# Fitting a minibinder to a GST C-terminal domain-containing protein

The site on this GST C-terminal domain-containing protein posed a problem of mixed chemistry: aromatic and aliphatic side chains lay among charged residues and exposed backbone. Covering nonpolar surface is generally favorable, but covering a polar group strips away its water, a cost best repaid with a new hydrogen bond or salt bridge.

Target sequence: MPKNQTEKDGQYTRKESSFRDTVSKDHPVYQPESGRYHLYVCFGCPFAHRALIMRVLKGLEDVIDISVVDYVLDRSTGWKFSPNKDGCTVDKVNNFEYLKQVYLLSNPNYEGRITVPVLFDKKTKTIVNNESAEIIRILNSSFNDFCKTKEQSDLDYYPKELQTEIDKINSRVYENVNNGVYKTGFAQTQEAYDINYIKLFETLDYLESHLSNNRYLLGKQFTEADIRLFPTLIRFDAVYFGHFKANRQQIKDFPNLSNYLKELYQMEPINKTVNFHHIKNSYYVSMSDINPTKIVPNGPDLGYLNENHNRLDIK

Starting minibinder, 66 residues with three helices: RSDAFDSMTLDELQKEAERLAYFFEMFGLTEAADRFEATLDASFIKPPEQAAEDLIDVLLDFYGLN

The predicted pose of the binder on its target:
């Protein structure tokens, strides 16, 4: 019997499916440097959006530049650069047409998926990491010598004393909200839709109640948990309510969730990361299986996001 | 055990797993995408009945119907 070239436990070295390295002062290759690293992102992607939020909150805009792929994903080519579309850029680092070329530059034998976000090292021409949950932790802690302000350098959005509680709520939110909208919207049976619609709104009802007495998910302190939830909440009324049939209630109509979302959106660096044109077009045009006409709805009116909120009253 | 996917042929199950892996990868549901892709890849080298059962199982697990 021919032996497998690797063990079944994921040690197969001919097939690479992810990049999971980090940046640190004592790293043998990837040390923190201003201008060395680059992010590839899509403004429509909620998981890439987490990285954009952490980047601006830590004041890293002049330290780590971004290239923005086309918000419409073409199944035949994958992610591409379309600099003639508003808000999309060239590949500022490698001048490639397709994100796949960045992956193959890093590893010519790469056979995994081509995803955003990507943290790329311009010095070695390699991808450091392409896992959004890890990228936000790298941005939170690894570039503190280069943050725009001392205050941003001192902020820690994953503080050690809260990590167990952050991970716990992150897991529940990930399963039932971040993934829950997709479980609802992609369901091909009434039974799969019903159970996930219920779990989604039960979890939103829990968060609604929790936020009546807690300014942020972890209480008084804004953390990574809030950063991970925001991209789903800001997309909910514009996309998930209609496109995914998650239509019991808009976030706008939850008293505490809507005011929580208003506060987070009104944090100046955060609102600059939100591009509703890219968000709506990415979902409504790219997911032709759900929306075969590719019509992008004109609504809803999201002007309320700029109205006063009550979150300063929560002690 | 739900029967939600019992009417789907192996070809339909394989297409659904490919569809979900693609869109979930695109929007960052990496863990779900990995599970669907692995089960899909294995389905091409298994007996058809086993392949269909495995694909139904991963669908039931993802949707919480088991």
């Amino acid at each position: 019997m021919p032996k497998n070239q690797t063990e079944k436990d994921g040690q197969y070295t001919r097939k690479e499916s992810s990049f999971r390295d980090t940046v640190s002062k004592d790293h043998p290759v990837y040390q923190p440097e201003s201008g060395r690293y680059h992010l590839y992102v899509c403004f429509g992607c909620p998981f890439a959006h987490r990285a954009l939020i952490m980047r601006v909150l830590k004041g890293l805009e002049d330290v780590i530049d971004i290239s923005v792929v086309d918000y419409v994903l073409d199944r035949s080519t994958g992610w591409k650069f379309s600099p003639n579309k508003d808000g999309c850029t060239v590949d500022k680092v490698n001048n490639f047409e397709y994100l796949k070329q960045v992956y193959l530059l890093s590893n010519p034998n790469y056979e995994g998926r081509i995803t955003v976000p990507v943290l790329f090292d311009k010095k070695t021409k390699t991808i450091v990491n392409n896992e959004s949950a890890e990228i936000i932790r790298i941005l939170n802690s690894s570039f503190n010598d280069f943050c725009k302000t001392k205050e941003q350098s001192d902020l820690d959005y994953y503080p050690k004393e809260l990590q167990t509680e952050i991970d716990k709520i992150n897991s529940r939110v990930y399963e039932n909200v971040n993934n829950g909208v997709y479980k609802t919207g992609f369901a091909q049976t009434q039974e799969a839709y019903d159970i996930n619609y219920i779990k989604l709104f039960e979890t939103l009802d829990y968060l609604e109640s929790h936020l009546s007495n807690n300014r942020y998910l972890l209480g008084k302190q804004f953390t990574e948990a809030d950063i991970r939830l925001f991209p789903t909440l800001i997309r909910f009324d514009a996309v998930y309510f209609g496109h995914f049939k998650a239509n019991r209630q808009q976030i706008k109509d939850f008293p505490n969730l809507s005011n929580y979302l208003k506060e987070l959106y009104q944090m100046e660096p955060i609102n600059k990361t939100v591009n509703f044109h890219h968000i709506k077009n990415s979902y409504y045009v790219s997911m032709s299986d759900i929306n075969p006409t590719k019509i992008v709805p004109n609504g809803p009116d999201l002007g309320y996001l700029n109205e006063n909120h009550n979150r300063l009253d929560i002690k | 055990r739900s029967d939600a996917f019992d009417s789907m042929t192996l070809d339909e199950l394989q297409k659904e797993a490919e569809r979900l892996a693609y869109f979930f990868e695109m929007f960052g549901l990496t863990e779900a995408a990995d599970r669907f892709e692995a089960t899909l890849d294995a389905s091409f080298i298994k007996p058809p009945e086993q392949a269909a059962e495995d694909l139904i199982d991963v669908l039931l697990d993802f949707y919480g119907l088991n």

All structures and binding effects described here were predicted by computation, and none was measured. Each design was made from, and compared with, the best one so far, called the template.

## Y22F

Binder Tyr22, in helix 1, rested against target Leu73 and Arg75 and hydrogen-bonded to the Arg75 backbone. Carrying Y22F, the binder was predicted to bind more strongly and became the template. Phenylalanine kept both packing contacts, suggesting that the hydroxyl's bond had not repaid its desolvation.

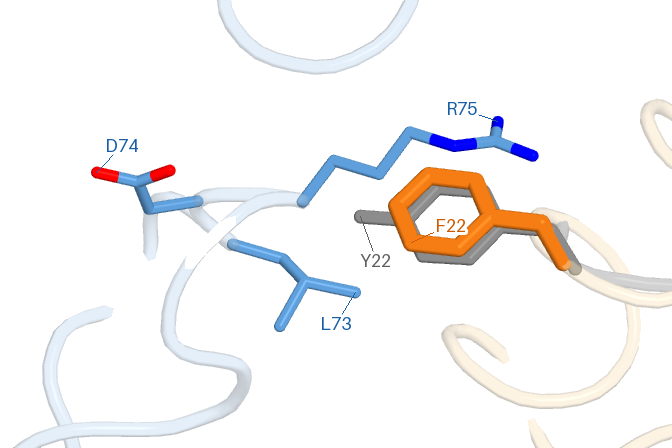
Y22F beside target Leu73 and Arg75, with the old side chain gray, the new one orange and target residues blue. Each close-up shows one of several predicted models, with close polar atoms joined by dashes; only those that persist from model to model count as bonds in the text.

## Y63S

In helix 3, binder Tyr63 touched target Lys183, Ala187 and Ala192 and made hydrogen bonds with Phe186 and Asn196. The Y63S variant was expected to show far weaker binding and was dropped. No reliable pose emerged; serine was probably too small to span the ring's contacts.

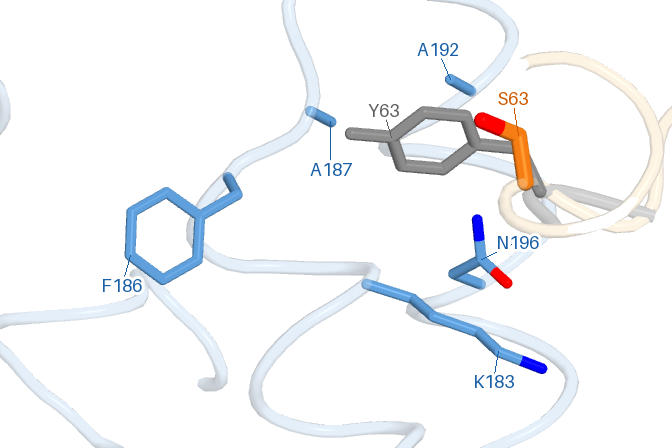
Y63S with target Lys183, Phe186, Ala187, Ala192 and Asn196.

## L65K

Binder Leu65, in the C-terminal tail, lay against target Glu191, Ala192 and Ile195. With L65K, the modelled binder held the target far more loosely, so leucine stayed. The variant could not be placed with confidence. Despite the nearby glutamate, this patch seemingly needed nonpolar cover.

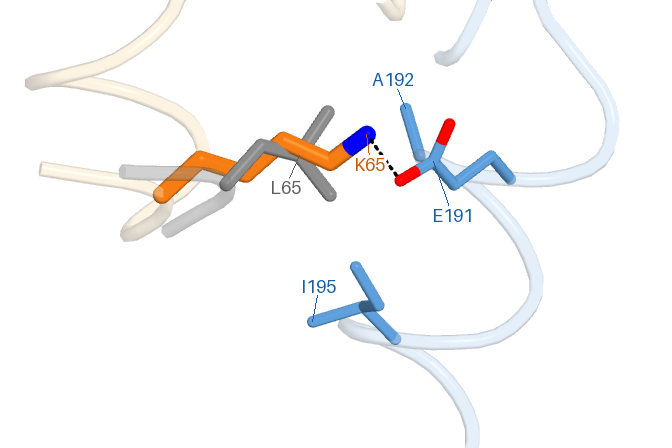
L65K with target Glu191, Ala192 and Ile195.

## E37Q

Binder Glu37, in helix 2, formed a salt bridge with target Arg113. Introduced into the template, E37Q produced no appreciable change in predicted binding and was not kept. Glutamine only grazed target Lys3. The lost bridge may have been worth little, as is common where water competes for both charges.

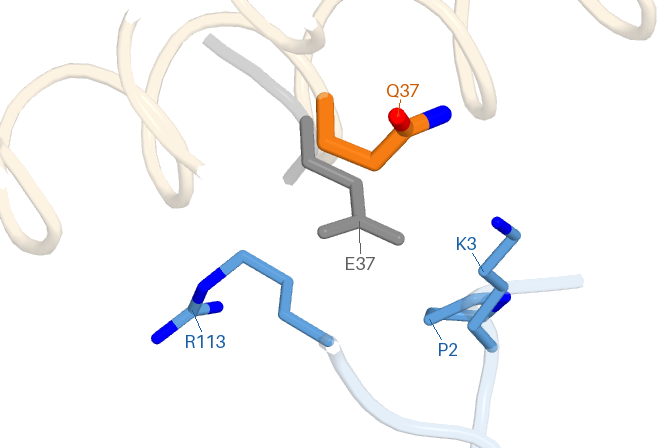
E37Q with target Pro2, Lys3 and Arg113.

## Y63P

This replacement removed the binder's Tyr63 ring from target Lys183, Ala187 and Ala192. Carrying Y63P, the design was computed to be a far weaker binder and was discarded. Its pose was uncertain. Proline can disrupt a helix, but the similar result with serine pointed to losing tyrosine as the shared cause.

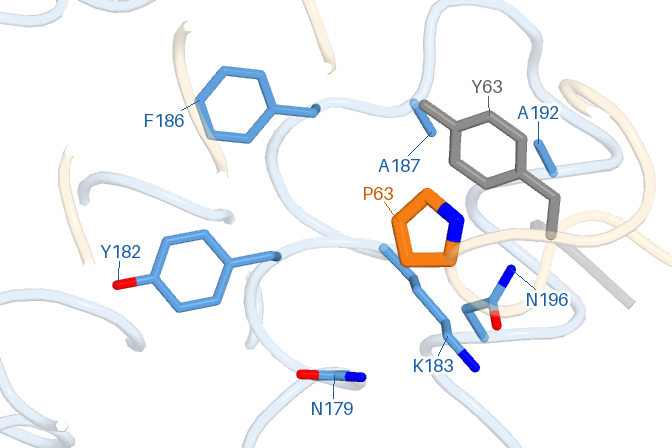
Y63P laid onto the earlier design's pose, with target Lys183, Phe186, Ala187 and Ala192.

## A4E

Binder Ala4, in the N-terminal loop, touched target Thr189. The A4E variant showed weaker predicted binding, and alanine stayed. Glutamate still reached Thr189 but also met target Glu191, where repulsion between like charges probably outweighed the added contact.

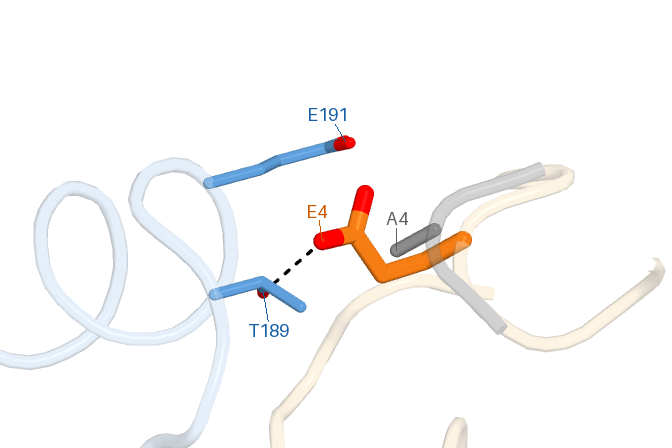
A4E with target Thr189 and Glu191.

## D34W

Binder Asp34, in helix 2, also paired with target Arg113. With D34W, the modelled binder bound about as well as the template, which was retained. Tryptophan found no lasting partner on the target, so this salt bridge, too, appeared dispensable.

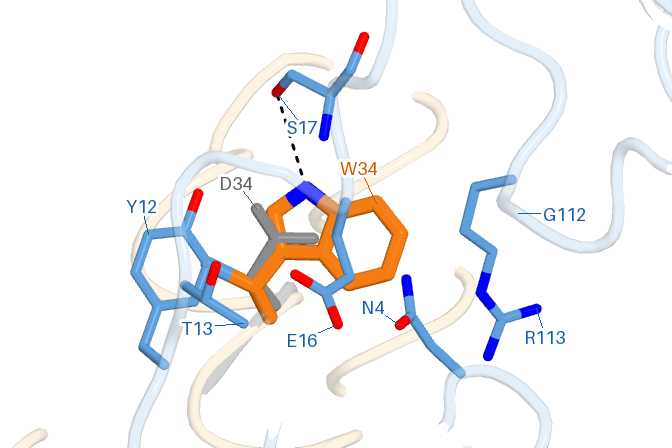
D34W with target Tyr12, Ser17, Gly112 and Arg113.

## E18Y/G64Y

Binder Glu18, in helix 1, formed a salt bridge with target Arg75, while Gly64, in the binder's tail, skimmed target Ile195 and Lys199. Introduced together, E18Y/G64Y produced a loss in predicted binding and was set aside.

The new Tyr18 lay against Arg75 without the charge pairing. Tyr64 covered target Glu191, Ala192 and Ile195, and binder Leu65 lost its Glu191 contact. Either the missing bridge or competition with Leu65 could have been responsible.

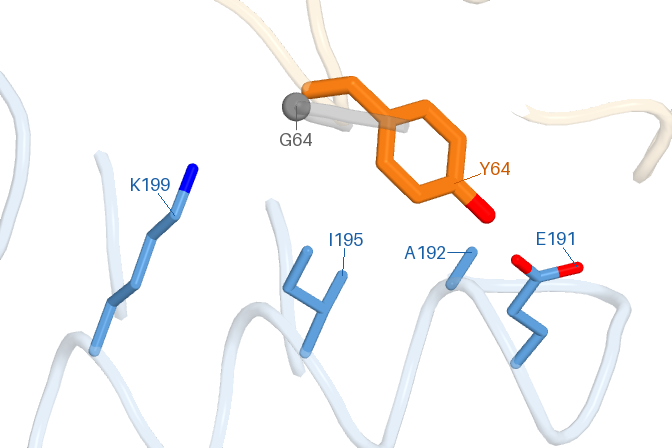
G64Y with target Glu191, Ala192, Ile195 and Lys199.

## M26L

Binder Met26, in helix 1, nestled against target Leu73, Trp79 and Ser286. Carrying M26L, the design was a stronger binder by prediction and became the template. Leucine kept those partners and added target Met287. Being less flexible, it may have paid less to settle there, although neighboring contacts also shifted.

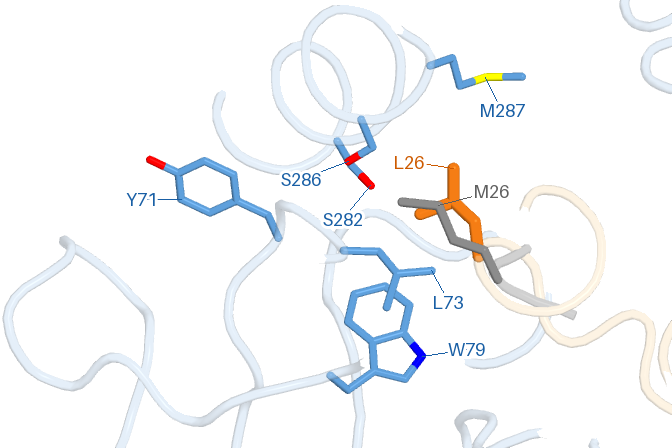
M26L with target Leu73, Trp79, Ser286 and Met287.

## R19H/D34Y

Binder Arg19, in helix 1, hydrogen-bonded to the target's Phe186 backbone and touched its Gln188 and Asp289. Binder Asp34 now bonded to target Ser17. The R19H/D34Y variant was expected to bind far more weakly and was dropped.

His19 bonded to Asp289 but lost Phe186 and Gln188, while Tyr34 met target Arg14. The earlier tolerance of tryptophan at position 34 made losing arginine's reach the likelier cause, though neither replacement was tested alone.

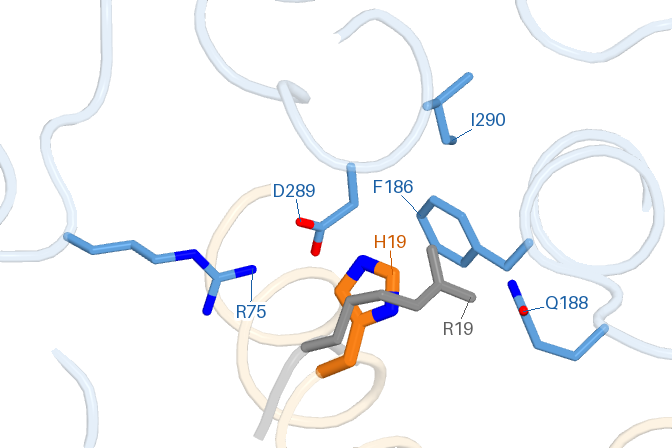
R19H with target Phe186, Gln188 and Asp289.

## F23Y

Binder Phe23, in helix 1, contacted target Phe186, Met287, Asp289 and Ile290. With F23Y, the modelled binder held the target more tightly, and the replacement was kept. Tyrosine retained all but Ile290 and hydrogen-bonded to Asp289. Its hydroxyl probably helped by giving that carboxylate a partner at the edge of a nonpolar patch.

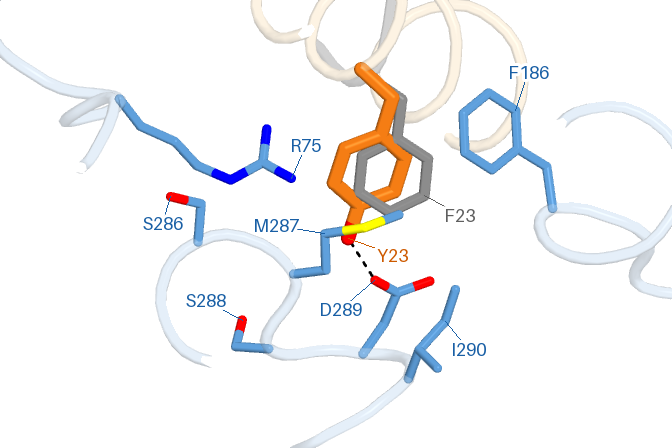
F23Y with target Phe186, Met287, Asp289 and Ile290.

## G28R

Binder Gly28, in the loop after helix 1, lightly brushed target Cys45, Phe47, Thr115 and Val116. Introduced into the template, G28R produced a large loss in computed binding, so glycine stayed.

Arginine pressed against Phe47 and Thr115 and paired with target Glu131, but binder Glu18, Thr30 and Glu31 each lost a polar interaction. Accommodating its bulk probably disturbed the surrounding interface.

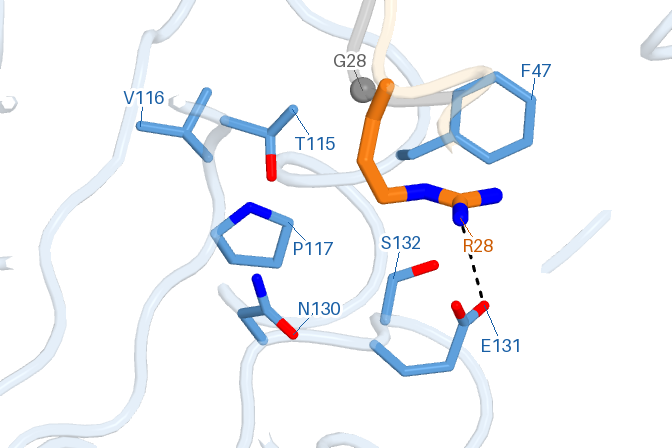
G28R with target Phe47, Thr115, Val116 and Glu131.

## M8W

Binder Met8, in the N-terminal loop, had no consistent contact with the target. Carrying M8W, the binder was predicted to be stronger and became the template. Tryptophan reached target Gln188, plausibly extending the interface with its broad ring. Binder Glu18 also gained a salt bridge to target Arg75, which may have contributed.

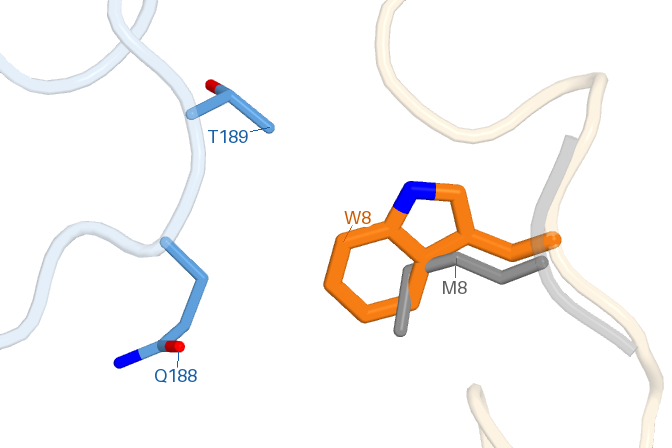
M8W with target Gln188 and Thr189.

## E25F

Binder Glu25, in helix 1, lay against target Leu73, Arg113, Ile114 and Thr115, pairing its charge with Arg113. The E25F variant showed weaker computed binding and was not kept. Phenylalanine touched the same residues but could not form the bridge, and binder Glu18 lost its bridges to target Arg75 and Arg113. This basic region apparently preferred an acidic partner.

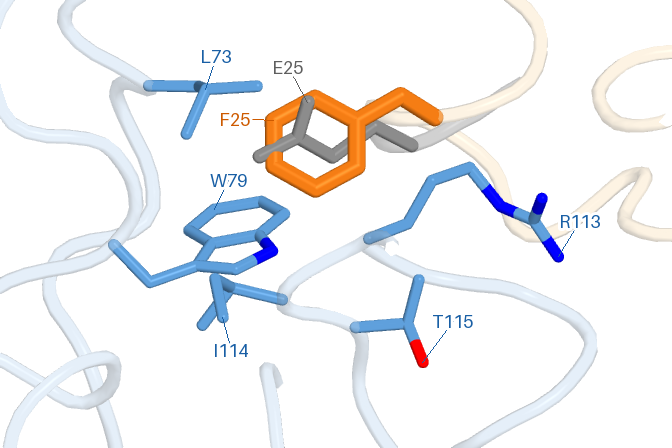
E25F with target Leu73, Arg113, Ile114 and Thr115.

## L65S

Binder Leu65 still covered target Glu191, Ala192 and Ile195. With L65S, the binder was predicted to bind far more loosely, leaving the template unchanged. Serine scarcely reached those residues. Together with the lysine result, this suggested a need for both bulk and nonpolar character.

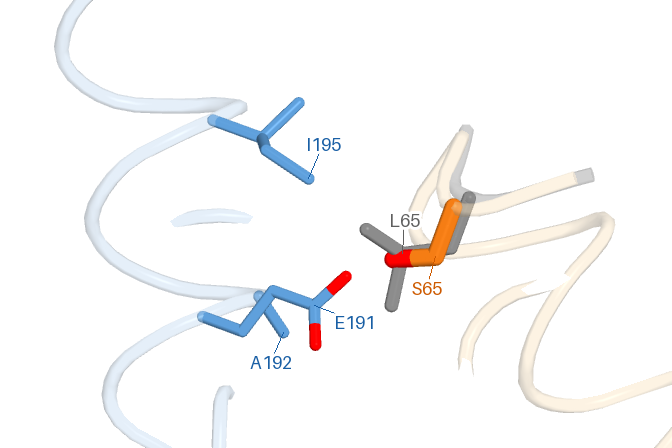
L65S with target Glu191, Ala192 and Ile195.

## D34N/F62Y

Binder Asp34 now only skirted target Tyr110, Gly112 and Arg113, while binder Phe62, in helix 3, leaned on target Tyr182, Lys183 and Phe186. Introduced into the template, D34N/F62Y produced a gain in predicted binding, and both replacements were kept.

Asn34 hydrogen-bonded to the Arg113 backbone. Tyr62 kept Lys183 and traded its aromatic neighbors for contact and a hydrogen bond with target Asn179. Either new bond could have helped, and their contributions could not be separated.

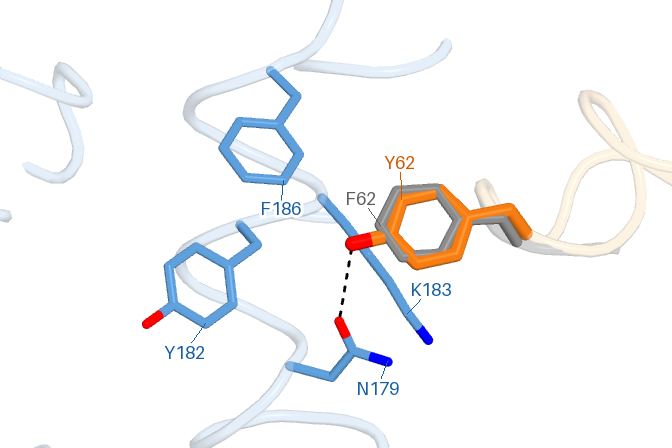
F62Y with target Asn179, Tyr182, Lys183 and Phe186.

## M8W/Y22F/F23Y/M26L/D34N/F62Y

This last template was the best design overall, with far stronger predicted binding than the start and a confidently modelled interface.

Final sequence: RSDAFDSWTLDELQKEAERLAFYFELFGLTEAANRFEATLDASFIKPPEQAAEDLIDVLLDYYGLN

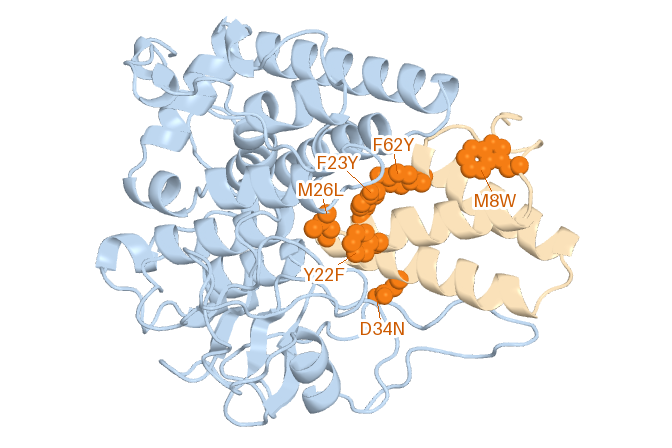
The whole final complex, with the target pale blue, the binder pale orange and side chains that differ from the start as orange spheres.

## What the target wanted from a binder

The predictions favored a largely nonpolar face on binder helix 1, with Phe22 and Leu26 around target Leu73. Binder Leu20, Phe24, Phe27 and the adjoining Leu29 also met target aromatic rings, though they were never varied. At the binder's C-terminal end, the Tyr63 ring and nonpolar Leu65 behaved as anchors, while Trp8 added contact from the other end.

Polar groups were favored where they had a well-placed partner: binder Tyr23 with target Asp289, binder Glu25 with target Arg113, and probably binder Arg19 with the target's Phe186 backbone. Binder Asn34 and Tyr62 were favored as a pair, whereas the helix 2 salt bridges to Arg113 seemed individually expendable.

The predictions argued against removing the ring at binder position 63, putting a small polar or positively charged residue at 65, crowding position 28 with arginine, or placing an acid at position 4 beside target Glu191.